Interviewer: What surface of the target does the binder cover?

Designer: The target is a nucleotidyltransferase domain-containing protein from Archaeoglobus sp. The surface takes in one face of a helix, a nearby strand, and parts of the surrounding loops and helices, with a mix of charged and hydrophobic side chains. All the structures and outcomes here are computed predictions, and none is a laboratory measurement.

Interviewer: The target sequence is: MTTDVRAHTVDESEREKIVKKLTEVLRGKEEVIFAYLHGSFLTGNFRDVDVAVYLTESKDVSYELNLEVELKEILKLPVDVRILNSAPLSFRFNVIKNGLILFSRDERARSEFESKTISEYHDFAYFRKRYRREALGI

The starting design, a 67-residue minibinder, is: MTRTELKTALLIRKLKTAVREKEDYLRDTQEAGMVSEAQARTIRQEISALQTAIAALKTLLAALEAQ

Backbone model:
């Protein structure tokens, strides 16, 4: 397992403050419909605070970089932002499965996003499992 | 935004895209059982190197913007 050279650790009280502040900032951005916290920040040592956002419309990497800068200034920790709208299926599923919802301003949109992602992932997993058996003997 | 700032921001975008492509590849192939532990370790090392470069470029960009 590759380890980031600049790993960070926070206690539970600090974690709760970070989550609360992150939620407040993101909720104030009208283009953000819902957001998740994910990655190693939730489980222990972390290099970045990993945030996934679903926007009113998809945007490019420039949006992510600008938001990362803003959040780093506020949290005093490195932040990685990824837009869910056009993210690969496996990433979207991972965020739903292992992430923590920060907020949602449109729960119908979030429910539809999660349902579609889960359905697509399960359909795709069947073909991957068959490949493993035939190609790898598992 | 100055020319140097723009070039720095564009390079950050390019490297971040490369990181994501490697992360997505690693996730997809590990879920499918199509990558060895040695291959996965190499890819993670490449990701780490790129992320270190991105962090340095973000620091540079912030310094340029403060001028």
């Amino acid at each position: 397992m590759t380890t980031d050279v600049r790993a960070h650790t926070v206690d539970e009280s600090e974690r709760e403050k970070i989550v609360k502040k992150l939620t407040e900032v993101l909720r104030g951005k009208e283009e953000v419909i819902f957001a998740y916290l994910h990655g190693s920040f939730l489980t222990g040592n972390f290099r970045d605070v990993d945030v996934a956002v679903y926007l009113t419309e998809s945007k490019d990497v420039s949006y992510e970089l600008n938001l990362e800068v803003e959040l780093k200034e506020i949290l005093k920790l490195p932040v990685d932002v990824r837009i869910l709208n056009s993210a690969p299926l496996s990433f979207r599923f991972n965020v739903i499965k292992n992430g923590l919802i920060l907020f949602s301003r449109d729960e119908r949109a979030r429910s539809e996003f999660e349902s579609k992602t889960i359905s697509e992932y399960h359909d795709f997993a069947y073909f991957r499992k068959r490949y493993r058996r035939e190609a790898l003997g598992i | 935004m100055t020319r140097t700032e723009l070039k720095t921001a564009l390079l950050i975008r390019k490297l971040k895209t490369a990181v994501r492509e490697k992360e997505d590849y690693l996730r997809d192939t590990q879920e499918a059982g199509m990558v060895s532990e040695a291959q996965a370790r190499t890819i993670r090392q490449e990701i780490s190197a790129l992320q270190t470069a991105i962090a340095a470029l973000k620091t540079l960009l912030a310094a340029l913007e403060a001028q």

Each candidate is compared with the baseline, the best design so far. For predicted binding, is the substitution E65R an upgrade or a downgrade?

Designer: Neither; it is predicted to be a sideways move. It reverses a charge on the binder's second helix, but the starting design has no reliable placement on the target, and neither does this candidate. There are no dependable contacts to compare, and the baseline stays.

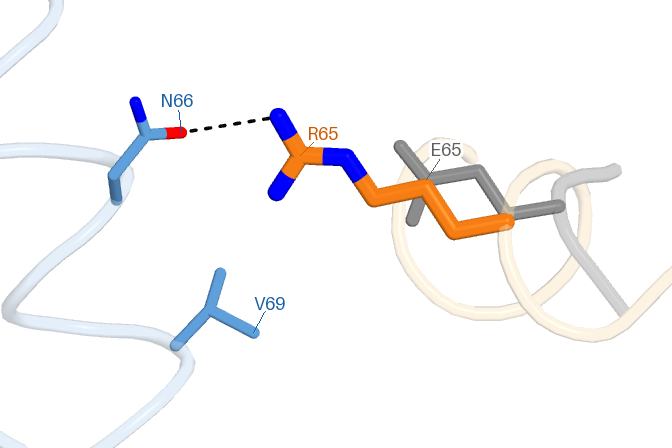
E65R near the target's Asn66 and Val69, with the old side chain in gray, the new one in orange and target residues in blue. In every panel, a dashed line is a polar contact in that particular model; the discussion ignores those that don't recur across predictions.

Interviewer: Does T17I raise predicted binding?

Designer: It doesn't; predicted binding is flat. Isoleucine replaces a small polar side chain on the binder's first helix with a hydrophobic one, yet the binder's position on the target remains uncertain. The substitution is dropped.

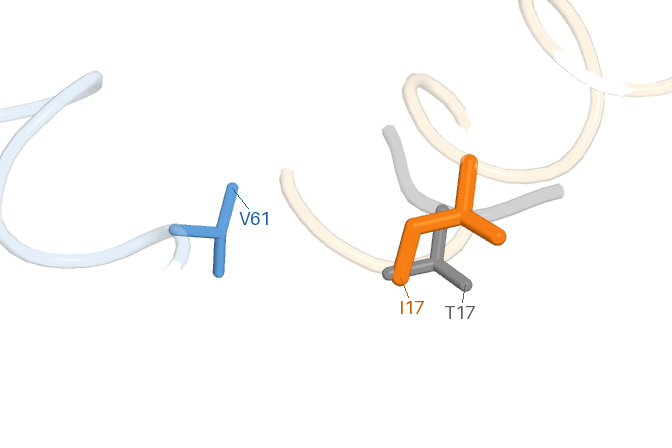
T17I, shown with the target's Val61.

Interviewer: Up, down or flat: binding after I12A and T52D together?

Designer: Up, by a large predicted margin, and the binder now has a defined pose. Ala12, on its first helix, lightly brushes the target's Leu65. Asp52, on its second, forms salt bridges with the target's Arg6 and Arg47, both in loops.

Interviewer: Which substitution is responsible?

Designer: They arrive together, so neither can take the credit. A smaller side chain at 12 may let the helix settle closer, while a carboxylate at 52 complements two positive charges. Both go into the new baseline.

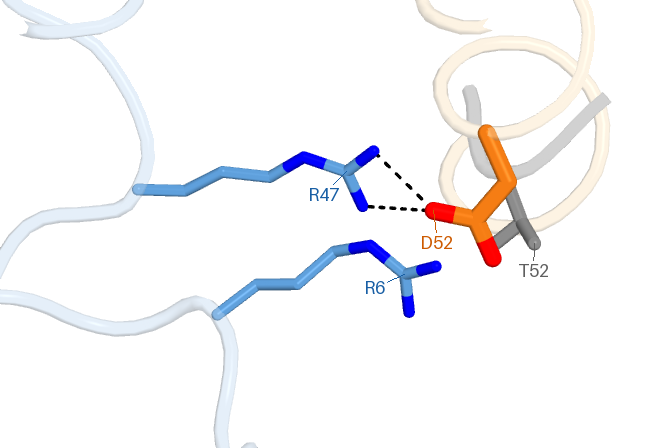
T52D, shown with the target's Arg6 and Arg47.

Interviewer: If A62I were the only difference from that baseline, would binding remain the same?

Designer: Yes, it is expected to remain about the same. The binder's Ala62 only grazes the target's Val69 and Glu73, whereas isoleucine rests against Val69. Meanwhile the binder's Lys58 trades its packing against the target's Leu65 for packing against Glu68. The added hydrophobic contact brings no clear benefit, so alanine stays.

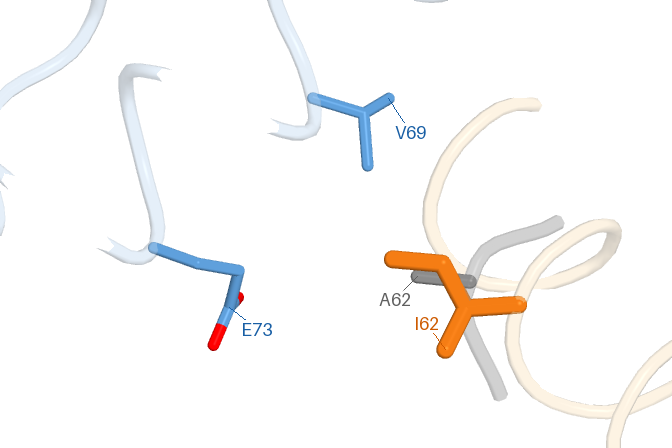
A62I, shown with the target's Val69 and Glu73.

Interviewer: Which direction does binding move with Q51K?

Designer: Upward, in the prediction. Gln51, on the binder's second helix, makes only faint contact with the target's Arg47 and Asp48. Lysine lies along Arg47 and forms salt bridges with the target's Asp48 and Asp80. A long, positive side chain plausibly suits these acidic neighbors better than a neutral amide, even though the binder's Lys58 loses its contact with the target's Leu65. Lys51 joins the baseline.

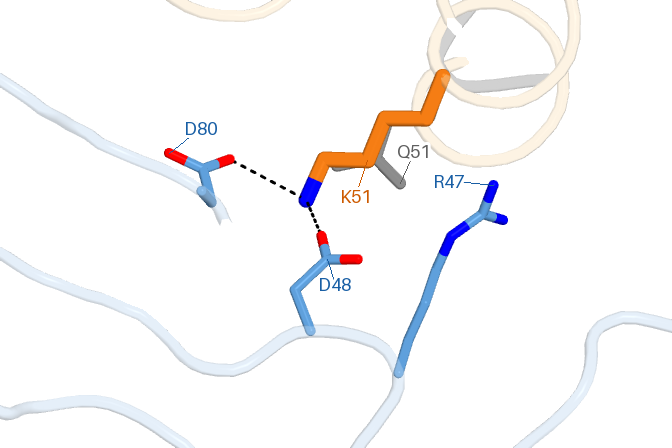
Q51K, shown with the target's Arg47, Asp48 and Asp80.

Interviewer: Does the S36T candidate gain or lose affinity compared with the baseline?

Designer: Neither; predicted affinity is conserved. Position 36 lies in the loop between the binder's helices, where neither serine nor threonine keeps up any contact with the target. An extra methyl group there has little to act on, and it is not kept.

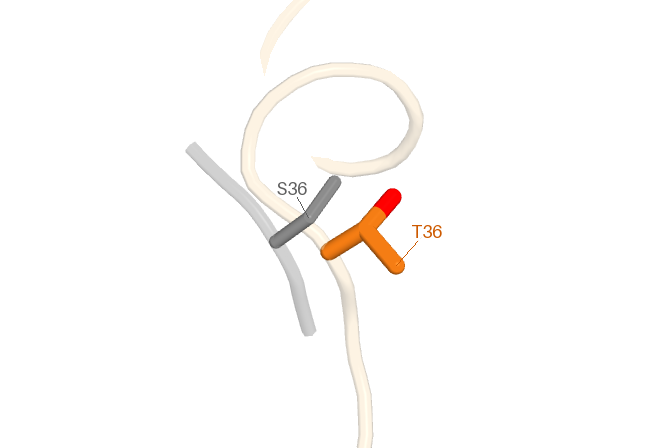
S36T, with no target residue close enough to be drawn.

Interviewer: Is D28E an upgrade or a downgrade for binding?

Designer: Neither; the prediction makes it a sideways move. Asp28, on the binder's first helix, hydrogen bonds to the target's Ser90. Glutamate keeps that bond and also leans against the serine, and the binder's Lys58 regains contact with the target's Leu65. Either acid seems able to serve the hydroxyl, and the baseline keeps aspartate.

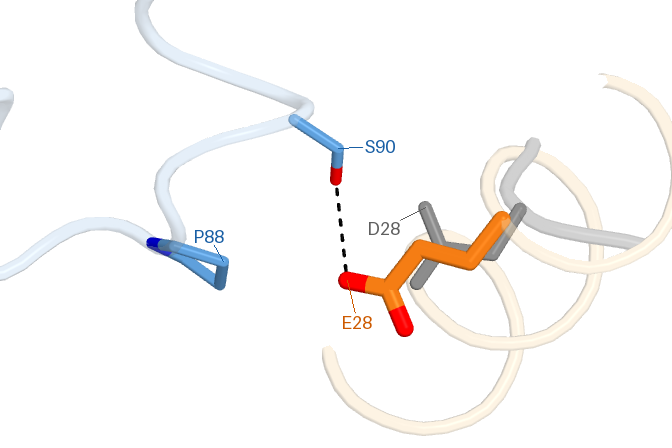
D28E, shown with the target's Pro88 and Ser90.

Interviewer: E65R comes up again, now on the current baseline. Does it raise binding?

Designer: It does, according to the prediction. The binder's Glu65 has no lasting contact with the target, but arginine hydrogen bonds to the target's Asn66. The binder's Ala12 and Lys58 now both sit against the target's Leu65. Its Lys51 gains a backbone hydrogen bond to the target's Arg47 while giving up the salt bridge with Asp80. Arg65 is carried forward.

Interviewer: Why would the same substitution behave differently?

Designer: Probably because the binder now has a settled pose. Arginine offers reach and hydrogen bond donors, but those help only when a partner is held within range.

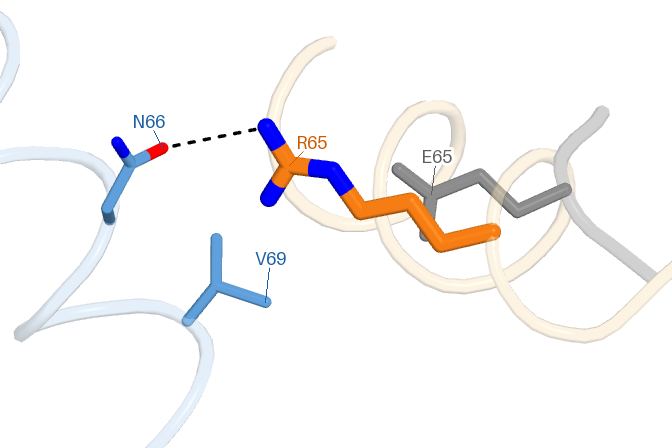
E65R, shown with the target's Asn66 and Val69, with the old binder laid onto the new pose.

Interviewer: And after R65L, is binding up, down or flat?

Designer: Predicted binding is down. Leucine cannot make the hydrogen bond to the target's Asn66 and finds no stable contact in its place. The binder's Ala12 also loses its packing against the target's Leu65. Since neither glutamate nor leucine engages the target here, arginine's advantage seems to go beyond simply removing a negative charge. It stays in the baseline.

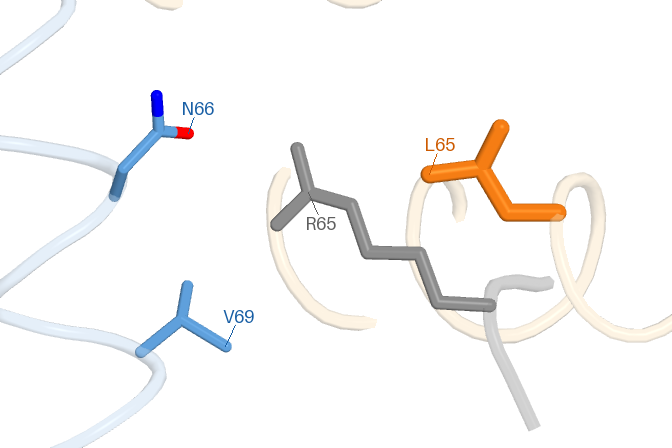
R65L, shown with the target's Asn66 and Val69.

Interviewer: With D52E as the only difference, would binding remain the same?

Designer: Yes, it is predicted to stay about level. Yet the binder's Glu52 does not hold the salt bridges that aspartate makes with the target's Arg6 and Arg47, and its Lys51 loses the backbone hydrogen bond to Arg47. The contacts don't explain the level result, though it suggests those bridges are dispensable in this baseline. Asp52 is retained.

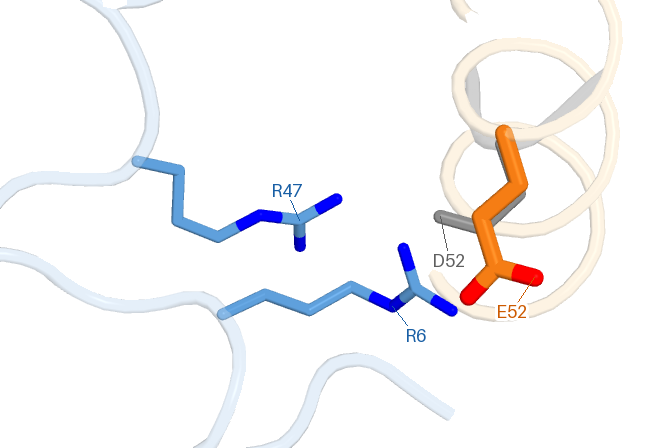
D52E, shown with the target's Arg6 and Arg47.

Interviewer: Which way does binding move with R20Q and D24E together?

Designer: Sharply downward, in the prediction. Both sit on the binder's first helix. Arg20 forms salt bridges with the target's Glu64 and Asp80, hydrogen bonds to the backbone of Val81, and lies against Arg82 despite their like charges. Asp24 pairs with that same Arg82 and rests on the target's Pro88.

In the candidate, the binder adopts a different pose, with Gln20 against the target's Phe91 and Glu24 hydrogen bonded to its Tyr121. Losing the charge network is a likely cause, but the two substitutions' shares can't be separated. Neither is kept.

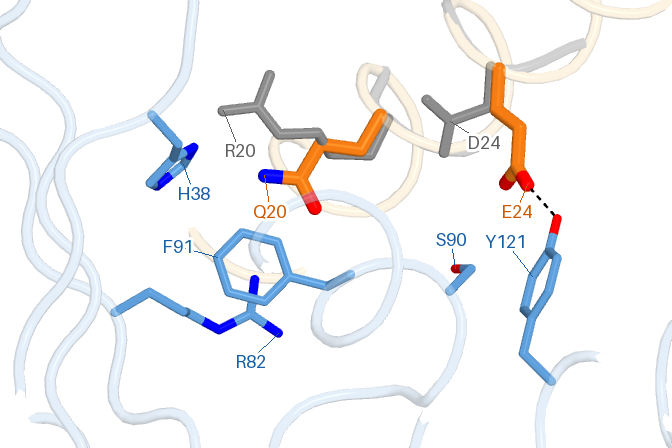
R20Q and D24E, shown with the target's His38, Arg82, Ser90, Phe91 and Tyr121, with the old binder laid onto the new pose.

Interviewer: Does D24A alone gain or lose affinity?

Designer: It loses a great deal of predicted affinity. Alanine keeps neither the salt bridge with the target's Arg82 nor the contact with Pro88. The binder's Arg20 also loses its bridge to the target's Asp80. Two like-charge encounters disappear, the binder's Glu23 with the target's Asp80 and the binder's Arg27 with the target's Arg82, but that does not compensate. Asp24 appears to anchor this stretch of helix, and it stays.

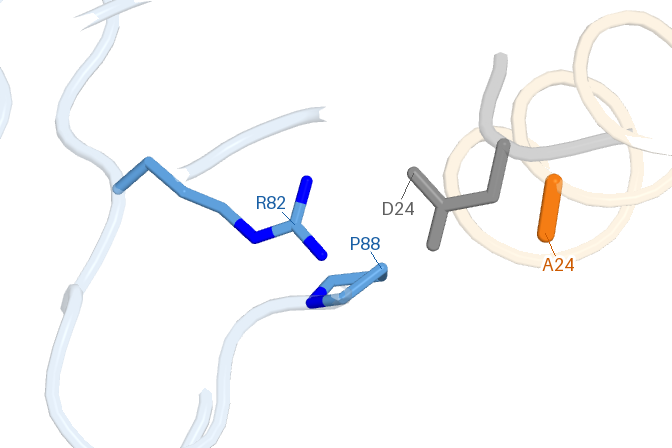
D24A, shown with the target's Arg82 and Pro88.

Interviewer: Is A12L an upgrade or a downgrade?

Designer: A predicted downgrade. The binder's Ala12 fits against the target's Leu65, while the larger leucine only skims it. The binder's Lys58 also loses its packing against the target's Leu65 and Val69, and its Arg65 loses the bond to Asn66. Extra bulk may prop the helices apart, which would also fit the starting design's uncertain placement with isoleucine here. Alanine remains.

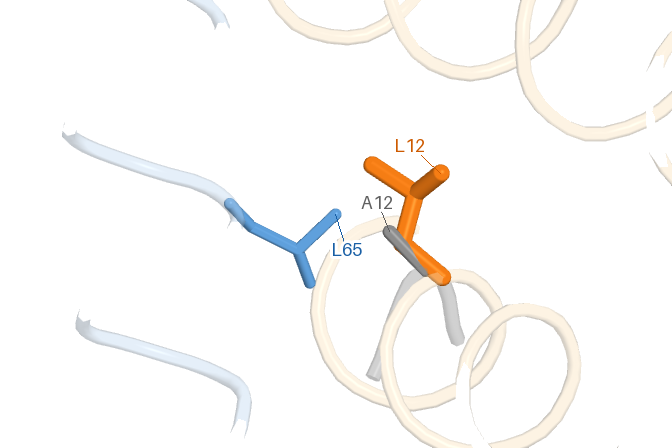
A12L, shown with the target's Leu65.

Interviewer: Does K58F raise binding?

Designer: It doesn't; it lowers predicted binding. The binder's Lys58 lays its hydrocarbon stem across the target's Leu65 and Val69, while its charged tip pairs with Glu68. Phenylalanine keeps the packing but cannot make the salt bridge.

Elsewhere, the binder's Ala12 loses the target's Leu65, and its Lys16 loses a salt bridge to Glu64 and a hydrogen bond to the Val81 backbone. The binder's Lys51 regains the target's Asp80, which is evidently not enough. The site seems to favor a slim side chain offering both packing and charge, and Lys58 stays.

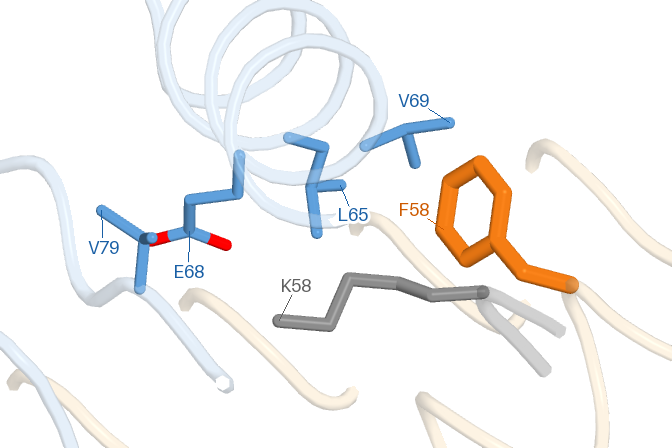
K58F, shown with the target's Leu65, Glu68, Val69 and Val79.

Interviewer: Up, down or flat after K16S?

Designer: Far down, in the prediction. Lys16, on the binder's first helix, nestles against the target's Val61, Glu64 and Leu65. It forms salt bridges with Glu64, Glu68 and Asp80, and hydrogen bonds to the Val81 backbone. Serine, short and uncharged, holds none of these. The pose shifts, and among other losses the binder's Arg20 parts from the target's Asp80 and its Asp24 from Pro88. Lysine probably ties the target's helix and strand to the binder at once, and it is retained.

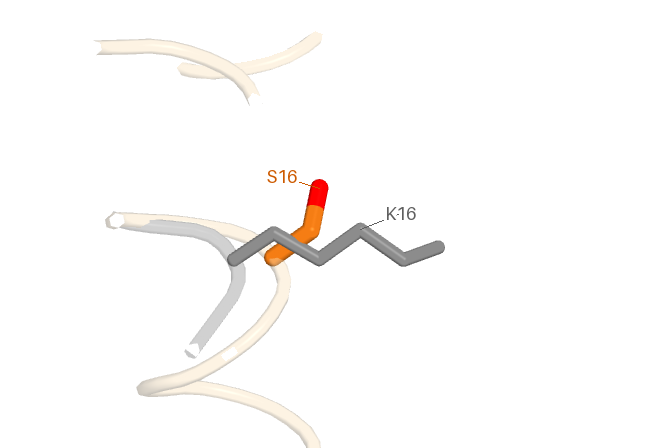
K16S, with the old binder laid onto the new pose and no target residue close enough to be drawn.

Interviewer: If K58R and A62K were the only differences, would binding remain the same?

Designer: No, it is predicted to decrease greatly. The binder's Arg58 keeps the salt bridge with the target's Glu68 and the contact with Val69, but packs against Glu68 instead of Leu65. Lys62 lies against the target's Glu73 and pairs with it, where alanine was only just in touch.

The binder's Arg13 gains contact with the target's Ser62, and its Lys51 bridges to Asp80 but loses the backbone bond to Arg47. The binder's Ala12 also leaves the target's Leu65. Poorer coverage of that leucine may contribute, but the contacts don't account for so large a drop, and neither substitution can be singled out. Both are dropped.

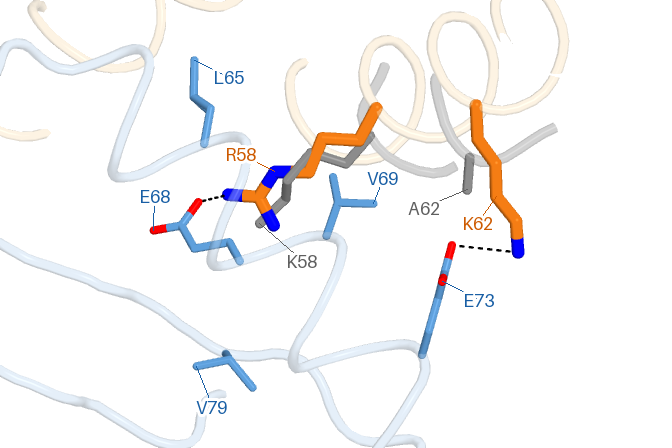
K58R and A62K, shown with the target's Leu65, Glu68, Val69, Glu73 and Val79.

Interviewer: Which design comes out best overall?

Designer: The one carrying I12A, Q51K, T52D and E65R. It is predicted to bind far better than the start, with a confidently modelled interface.

Its sequence is: MTRTELKTALLARKLKTAVREKEDYLRDTQEAGMVSEAQARTIRQEISALKDAIAALKTLLAALRAQ

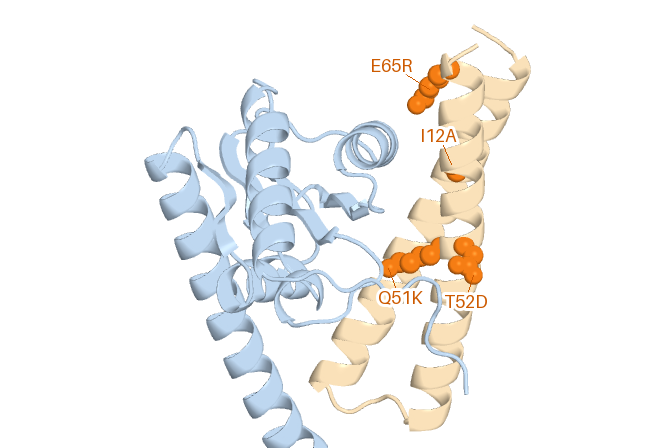
The whole final complex, with the target in pale blue, the binder in pale orange and the side chains that differ from the start as orange spheres.

Interviewer: So what does this target want from a binder?

Designer: On the binder's first helix, the predictions favor Lys16 reaching into the target's acidic cluster of Glu64, Glu68 and Asp80, and Asp24 pairing with its Arg82. Arg20 shares that network, though it is never changed alone. Position 12 does best small, against the target's Leu65, and either acid works at 28, beside its Ser90.

On the second helix, they favor lysine at 51 by the target's Arg47 loop, lysine at 58 spanning its Leu65, Val69 and Glu68, and arginine at 65 reaching its Asn66. Position 52 accepts either acid.

They disfavor bulk at 12, stripping the charged side chains from 16 or 24, and hydrophobic replacements at 58 or 65, as well as the pairs R20Q with D24E and K58R with A62K. Overall, the predictions favor a close fit around the target's Leu65, surrounded by side chains whose charge and length match their partners.